Client: The target is ribosomal silencing factor RsfS: MAAFDESIQMARTAALAADEMKGEDIVAFDVSEPLGLTDIFLIATGSSPRHVLSIAEEVEKQLYLKHGLNPREREGLEEGQWVLLDFGDIVVHIMDQDSRDFYDLERLWKDCPRTDLQLPEHPAEDAEGDGDSESDADEFEDAEGDGADDAEFEDAE

The starting minibinder is: GEEEVEKLIEAAEKFIERFIDWIADRIANDEGFSEEQVERMLDKVLKPFLRKIEEKIEALLKKQ

The two are predicted to dock like this:
């Protein structure tokens, strides 16, 4: 049984907000069948406490702007290590990397389906093993012809 | 009615079992939890879910 369509759209809004703020490891689980109370459980990772708080701020902002939602509960905003934003039908956890690795929160829902978040794909910026810079002039994006196509790496290192 | 309340209680019991299994998996891997870590797990995972169950039970009881 799948979550209601509205809950899926809320989760996609939250996930996109986290992705736009450079959150990583953004996943969501359809927990509607085992629980019947919350439809979706979303987890994202930030690289630092300040980054976690910035993600949380953007998630809350976008859910308000696009869906008129405010969280029922907020926890963890003081430390920025593990933030909970509980919107009722969806629950959002934003964790720093150490907390994400230590608590392994996804294990709670290992038997539940993933929600398709439809996030845009990002090019693999660290495509291992190639594209390593061969030159020592690594950075100059104010390249005077401007515009360059490898500006996505900025300086390739 | 009463059958709906019983289903909510069963959902609470199943969620508590998931929560305990999650902790047990970590203990089985020789990782303990400090008191503060357990409190975080309770506050961020278990208590919010149980609060939702309580609210639903209250709503069902007010229905009649």
């Amino acid at each position: 049984m799948a979550a209601f369509d509205e809950s899926i759209q809320m989760a996609r809004t939250a996930a996109l907000a986290a992705d736009e703020m450079k959150g990583e490891d953004i996943v969501a689980f359809d927990v509607s069948e085992p629980l019947g109370l919350t439809d979706i459980f979303l987890i994202a990772t930030g690289s630092s406490p300040r980054h976690v708080l910035s993600i949380a701020e953007e998630v809350e902002k976008q859910l308000y702007l696009k869906h008129g939602l405010n969280p029922r509960e907020r926890e963890g905003l003081e430390e920025g290590q593990w933030v909970l934003l509980d919107f009722g039908d969806i629950v959002v956890h934003i964790m720093d990397q150490d907390s994400r690795d230590f608590y392994d929160l996804e294990r709670l829902w290992k038997d539940c389906p993933r929600t398709d978040l439809q996030l845009p794909e990002h090019p693999a910026e660290d495509a291992e093993g190639d594209g390593d810079s061969e030159s020592d002039a690594d950075e100059f994006e104010d390249a005077e012809g401007d515009g360059a196509d490898d500006a996505e790496f900025e300086d390739a290192e | 009615g009463e059958e709906e309340v019983e289903k909510l209680i069963e959902a609470a019991e199943k969620f508590i079992e998931r929560f305990i299994d999650w902790i047990a998996d970590r203990i089985a891997n020789d990782e303990g939890f400090s008191e503060e870590q357990v409190e975080r797990m309770l506050d961020k995972v278990l208590k919010p879910f149980l609060r939702k169950i309580e609210e639903k039970i209250e709503a069902l009881l007010k229905k009649q």

Consultant: Every structure and binding effect discussed here is a prediction rather than a measurement.

Client: The first variant edits the binder with Met41Leu and Lys52Tyr. Met41 packs on target Trp82 and Tyr103, while Lys52 reaches target Thr38, Asp86 and Gly88, near Arg72. What happens?

Consultant: Predicted affinity decreases sharply, and no reliable bound arrangement emerges. Tyrosine cannot replace lysine's salt bridge to Asp86, a possible cause, though either edit could be responsible. The starting design remains the reference, the best so far.

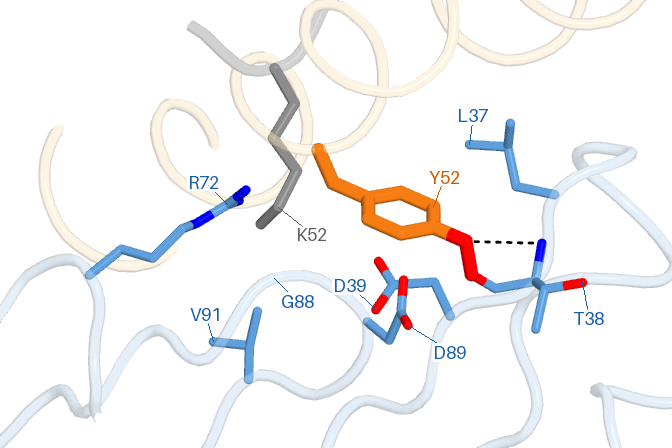
Lys52Tyr near target Thr38, Arg72 and Gly88, with the old side chain gray, the new one orange and target residues blue. Dashes in these pictures mark polar contacts in a single prediction; some don't hold up in repeat predictions, and the text doesn't count them.

Client: What about Lys44Arg with Lys56Val? Lys44 lies on target Glu75 and Trp82, hydrogen-bonding to the latter's backbone, and Lys56 touches target Leu37.

Consultant: The calculation rates it level with the reference, which stays. Both replacements preserve those contacts, and Arg44 adds a salt bridge to target Glu79 without evident benefit.

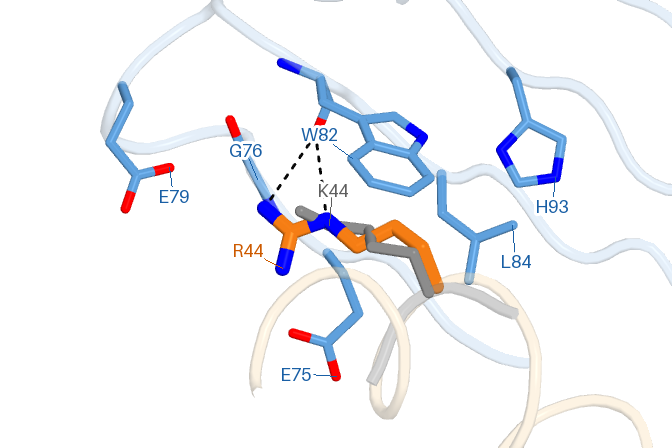
Lys44Arg beside target Glu75, Glu79 and Trp82.

Client: And Arg18Met with Arg40Ala? Arg18 engages target Trp109, Asp111 and the Leu108 backbone; Arg40 contacts target Gln81 and Trp82.

Consultant: Predicted affinity is essentially unchanged, so neither edit is kept. Each new residue still packs on its tryptophan, suggesting that the lost polar bonds are dispensable here.

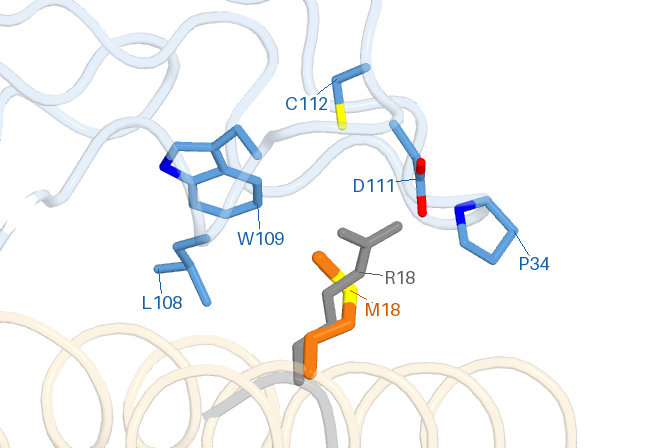
Arg18Met beside target Leu108, Trp109 and Asp111.

Client: How does Phe19Arg with Lys44Leu fare? Phe19 grazes target Leu108, and Lys44 has its contacts with target Glu75 and Trp82.

Consultant: It underperforms in silico and is dropped. Arg19 reaches target Trp109 and Asp111, but the binder shifts, and its Arg18 loses Leu108 and Trp109. Leu44 also lacks lysine's backbone hydrogen bond. The two arginines may compete for one site.

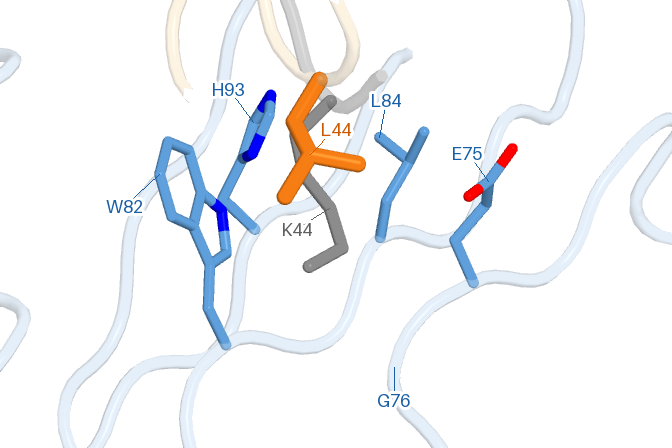
Lys44Leu beside target Glu75 and Trp82.

Client: Consider Arg18Tyr with Glu31Ala. Arg18 holds target Leu108, Trp109 and Asp111, while Glu31 only brushes target Phe102.

Consultant: The calculation shows no real preference, and the reference stands. Tyr18 rests on target Pro34 and Trp109, perhaps offsetting the lost polar bonds, while Ala31 makes no lasting contact.

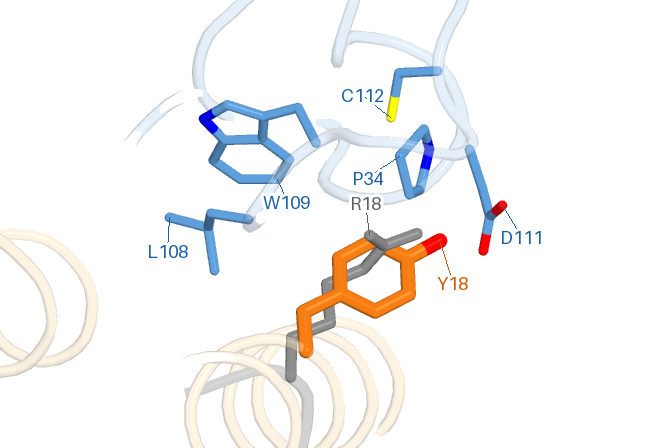
Arg18Tyr beside target Pro34 and Trp109.

Client: Now Leu8Met with Arg51Pro? Leu8 skims target Leu37, and Arg51 forms a salt bridge with target Glu73.

Consultant: This pair is disfavored by the calculation and discarded. Its placement on the target is uncertain. Proline removes the charge and tends to disrupt helices, making it the likelier cause within the binder's second helix.

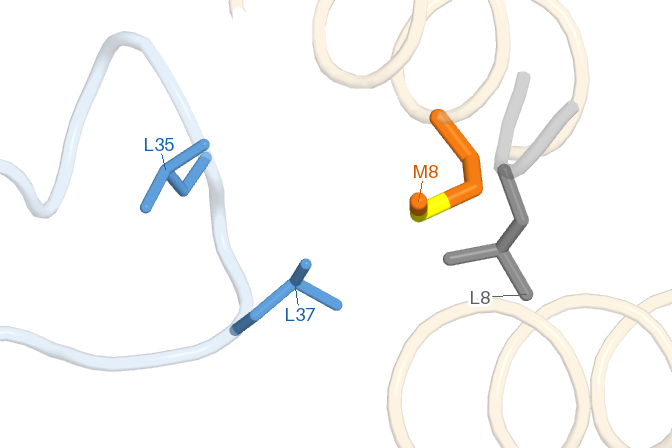
Leu8Met near target Leu35 and Leu37.

Client: What of Phe15Gln with Phe49Leu? Phe15 packs on target Leu35 and Trp109, and Phe49 on target Leu35 and Leu37.

Consultant: Predicted affinity decreases, so both phenylalanines stay. Gln15 has no stable contact, Leu49 hardly reaches Leu37, and binder Arg18 comes off Trp109. This hydrophobic patch probably needs large rings to cover it.

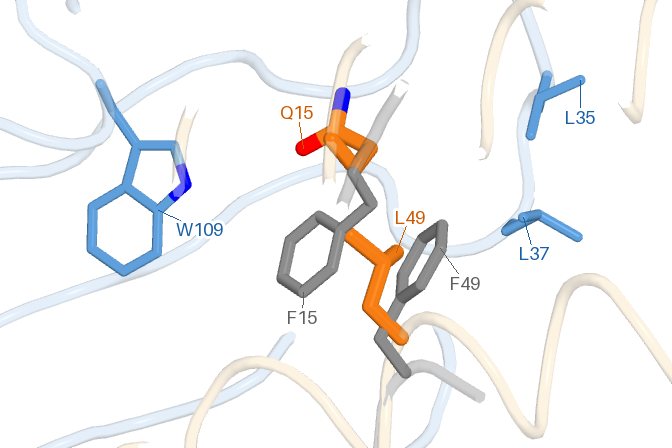
Phe15Gln and Phe49Leu near target Leu35, Leu37 and Trp109.

Client: Take Asp30Lys with Lys44Met. Asp30, in the binder's loop, has no regular partner, while Lys44 sits on target Glu75 and Trp82.

Consultant: The variant outperforms in silico and becomes the reference. Lys30 packs on target Phe102, and Met44 extends its packing to target Val83 and Leu84. Flexible, unbranched methionine plausibly fits these strands well, but the credit may be shared, and binder Arg26 also gains a salt bridge to target Asp104.

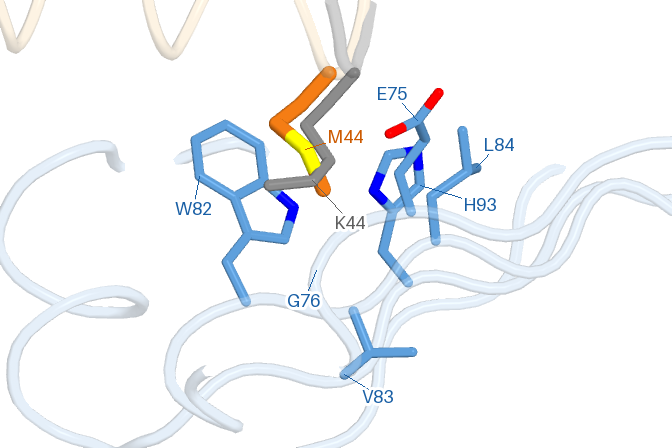
Lys44Met beside target Glu75, Trp82, Val83 and Leu84.

Client: How about Arg18Val with Phe33Val? Arg18 contacts target Leu108, Trp109 and Asp111, and Phe33, in the loop, leans on target Phe102.

Consultant: Predicted affinity holds about steady, and neither is adopted. Val18 keeps only Leu108, and Val33 still touches Phe102, so a smaller hydrophobic group seems adequate there.

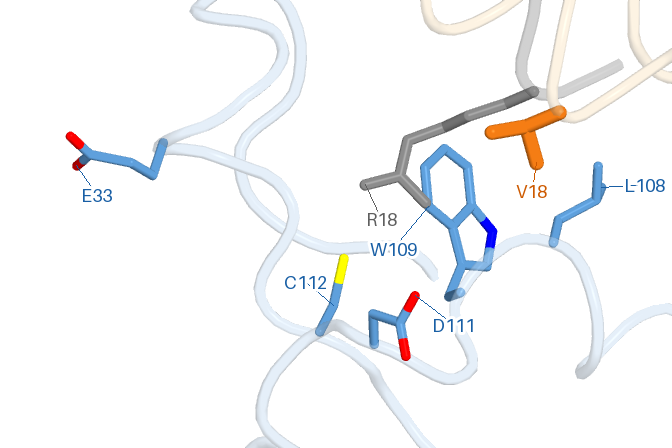
Arg18Val near target Leu108 and Trp109.

Client: And Leu8Glu with Arg18Lys? Leu8 lies at the edge of target Leu37, and Arg18 again has target Leu108, Trp109 and Asp111.

Consultant: The calculation disfavors them, leaving the reference in place. Lys18 retains only Trp109, and Glu8 remains close to Leu37. Since other replacements of Arg18 are tolerated, the charge beside a hydrophobic leucine is the stronger suspect.

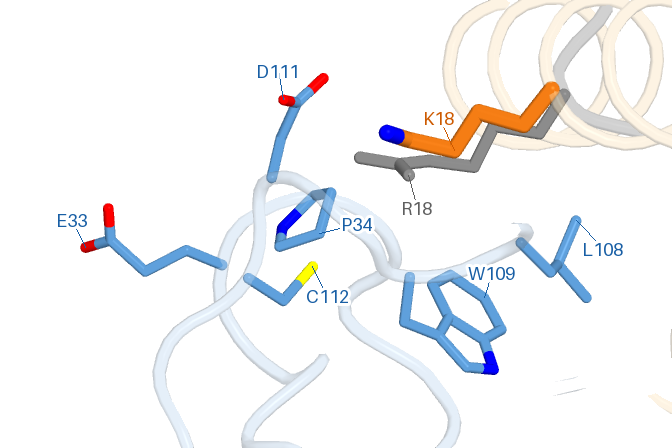
Arg18Lys beside target Leu108, Trp109 and Asp111.

Client: What comes of Asp25Glu with Gln37His? Asp25 pairs with target Arg107, and Gln37 packs on target Phe102 and Tyr103.

Consultant: Predicted affinity increases, and both edits carry forward. Their partners are unchanged, so the contacts explain little. Glutamate generally suits a helix better than aspartate, and histidine's ring may fit the aromatic pair. Elsewhere, binder Ala11 gains target Leu35, and binder Trp22 packs on Arg107.

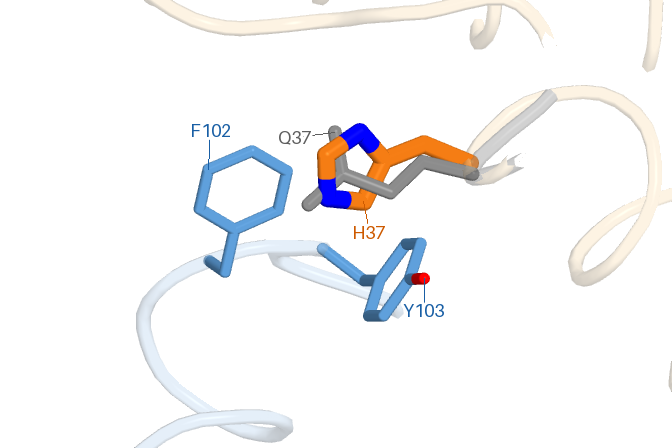
Gln37His beside target Phe102 and Tyr103.

Client: Suppose Arg18Tyr and Phe49Leu come together. Arg18 now touches target Pro34 as well as Leu108, Trp109 and Asp111, and Phe49 rests on target Leu35.

Consultant: That combination underperforms in silico and is set aside. Tyr18 merely grazes Leu108, while Leu49 still meets Leu35. Both variants containing Phe49Leu lose ground, hinting that the ring matters, although Tyr18 also has less contact than in its earlier variant.

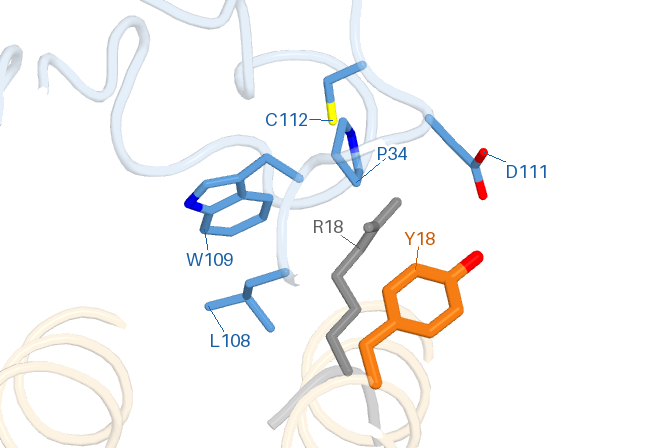
Arg18Tyr near target Pro34, Leu108 and Trp109.

Client: What about Ala11Gln with Arg26Leu? Ala11 touches target Leu35. Arg26 bonds to the target's Phe102 backbone and Asp104, packs on Tyr103 and lies near Arg107.

Consultant: The calculation favors this variant, making it the reference. Leu26 keeps Tyr103, and Gln11 lightly touches target Leu35, Gly36 and Leu37. Binder Lys30 gains a hydrogen bond to the target's Asp101 backbone, and binder Glu25 a salt bridge to target Lys110. Relieving repulsion from Arg107 may outweigh the lost bonds, though neither edit is isolated.

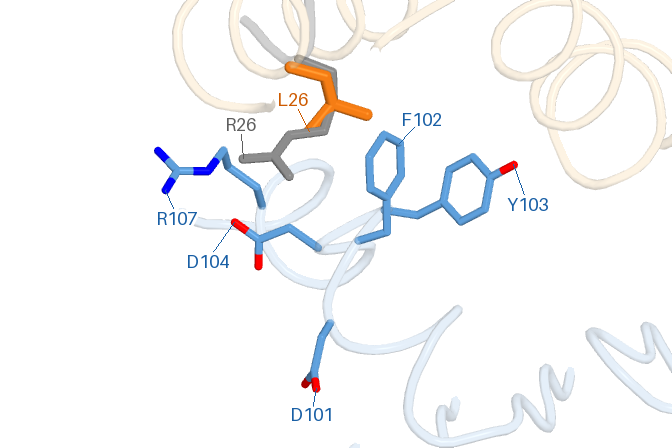
Arg26Leu beside target Phe102, Tyr103, Asp104 and Arg107.

Client: And Phe33Lys with Met44Leu? Phe33 packs on target Phe102, while Met44 spans target Glu75, Trp82, Val83 and Leu84.

Consultant: It underperforms by a wide margin in silico, so the reference is retained. Lys33 loses steady contact, and Leu44 misses Val83 and Leu84. Weaker hydrophobic packing at both sites is a likely explanation.

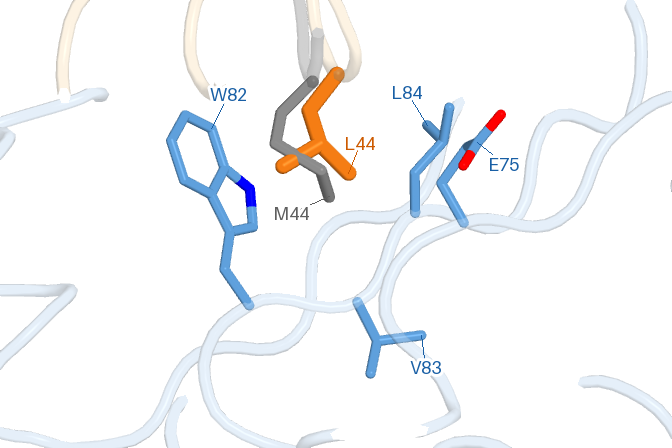
Met44Leu beside target Trp82, Val83 and Leu84.

Client: How does Phe49Tyr with Lys56Arg compare? Phe49 rests on target Leu35, and Lys56 currently has no consistent partner.

Consultant: Predicted affinity increases, and this becomes the reference. Tyr49 keeps the packing and adds a hydrogen bond to Leu35's backbone, while Arg56 lies against target Leu37. The hydroxyl plausibly anchors the ring on this loop, but either edit could contribute.

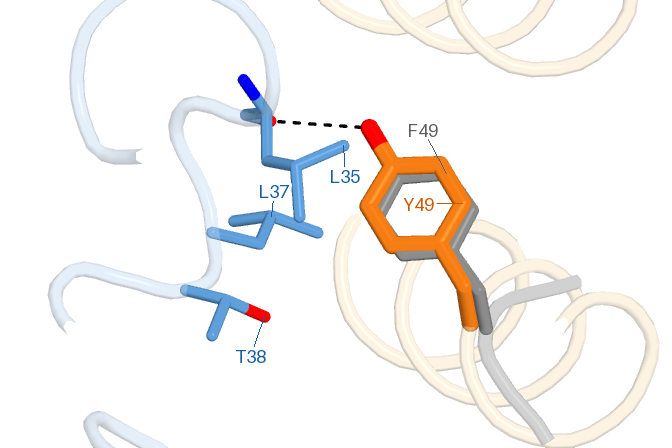
Phe49Tyr beside target Leu35, Leu37 and Thr38.

Client: What about Asp43Arg with Glu54Ala? Asp43 just reaches target Glu75, and Glu54 has no steady contact.

Consultant: Predicted affinity hardly moves, and neither edit is kept. Arg43 forms a salt bridge with Glu75, while Ala54 remains unengaged. Competition from water may limit the value of that charge pair.

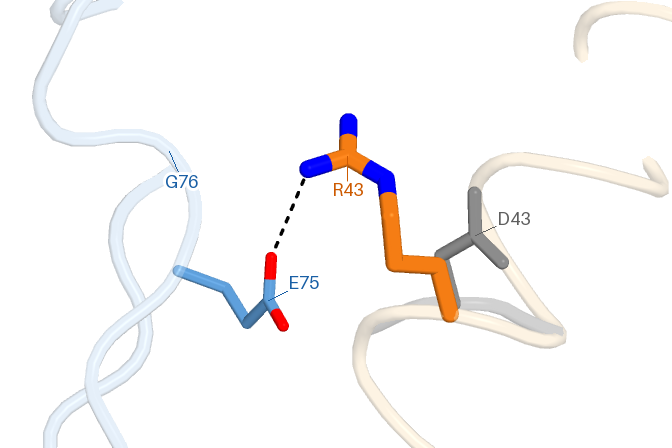
Asp43Arg beside target Glu75 and Gly76.

Client: Which design is best overall?

Consultant: The one carrying Ala11Gln, Asp25Glu, Arg26Leu, Asp30Lys, Gln37His, Lys44Met, Phe49Tyr and Lys56Arg. It far outperforms the start in silico, with a confidently predicted interface: GEEEVEKLIEQAEKFIERFIDWIAELIANKEGFSEEHVERMLDMVLKPYLRKIEERIEALLKKQ

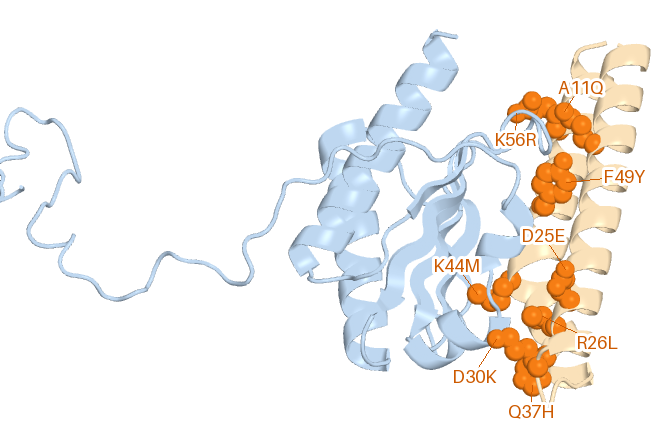
The final complex, with the target pale blue, the binder pale orange and side chains that differ from the start as orange spheres.

Client: What does this target want from a binder?

Consultant: The predictions favor broad hydrophobic coverage, though paired edits leave individual contributions uncertain. Binder positions 15 and 49 suit aromatic rings over target Leu35, with tyrosine at 49 adding a backbone hydrogen bond. Methionine at 44 spans target Trp82 through Leu84. Binder Leu26, Lys30, His37 and a hydrophobic residue at 33 surround target Phe102 and Tyr103, while the unedited Trp22 covers target Tyr103, Leu105 and Leu108.

The favored design also pairs binder Glu25, Arg51, Lys52 and Glu55 with target Arg107, Glu73, Asp86 and Arg72, respectively. Position 18 is often forgiving, and extra salt bridges from 43 or 44 bring no clear predicted gain.

The predictions argue against leucine at 44 or 49 and, more tentatively, against proline at 51, glutamine at 15, charges at 8, 19 or 33, and combining Met41Leu with Lys52Tyr.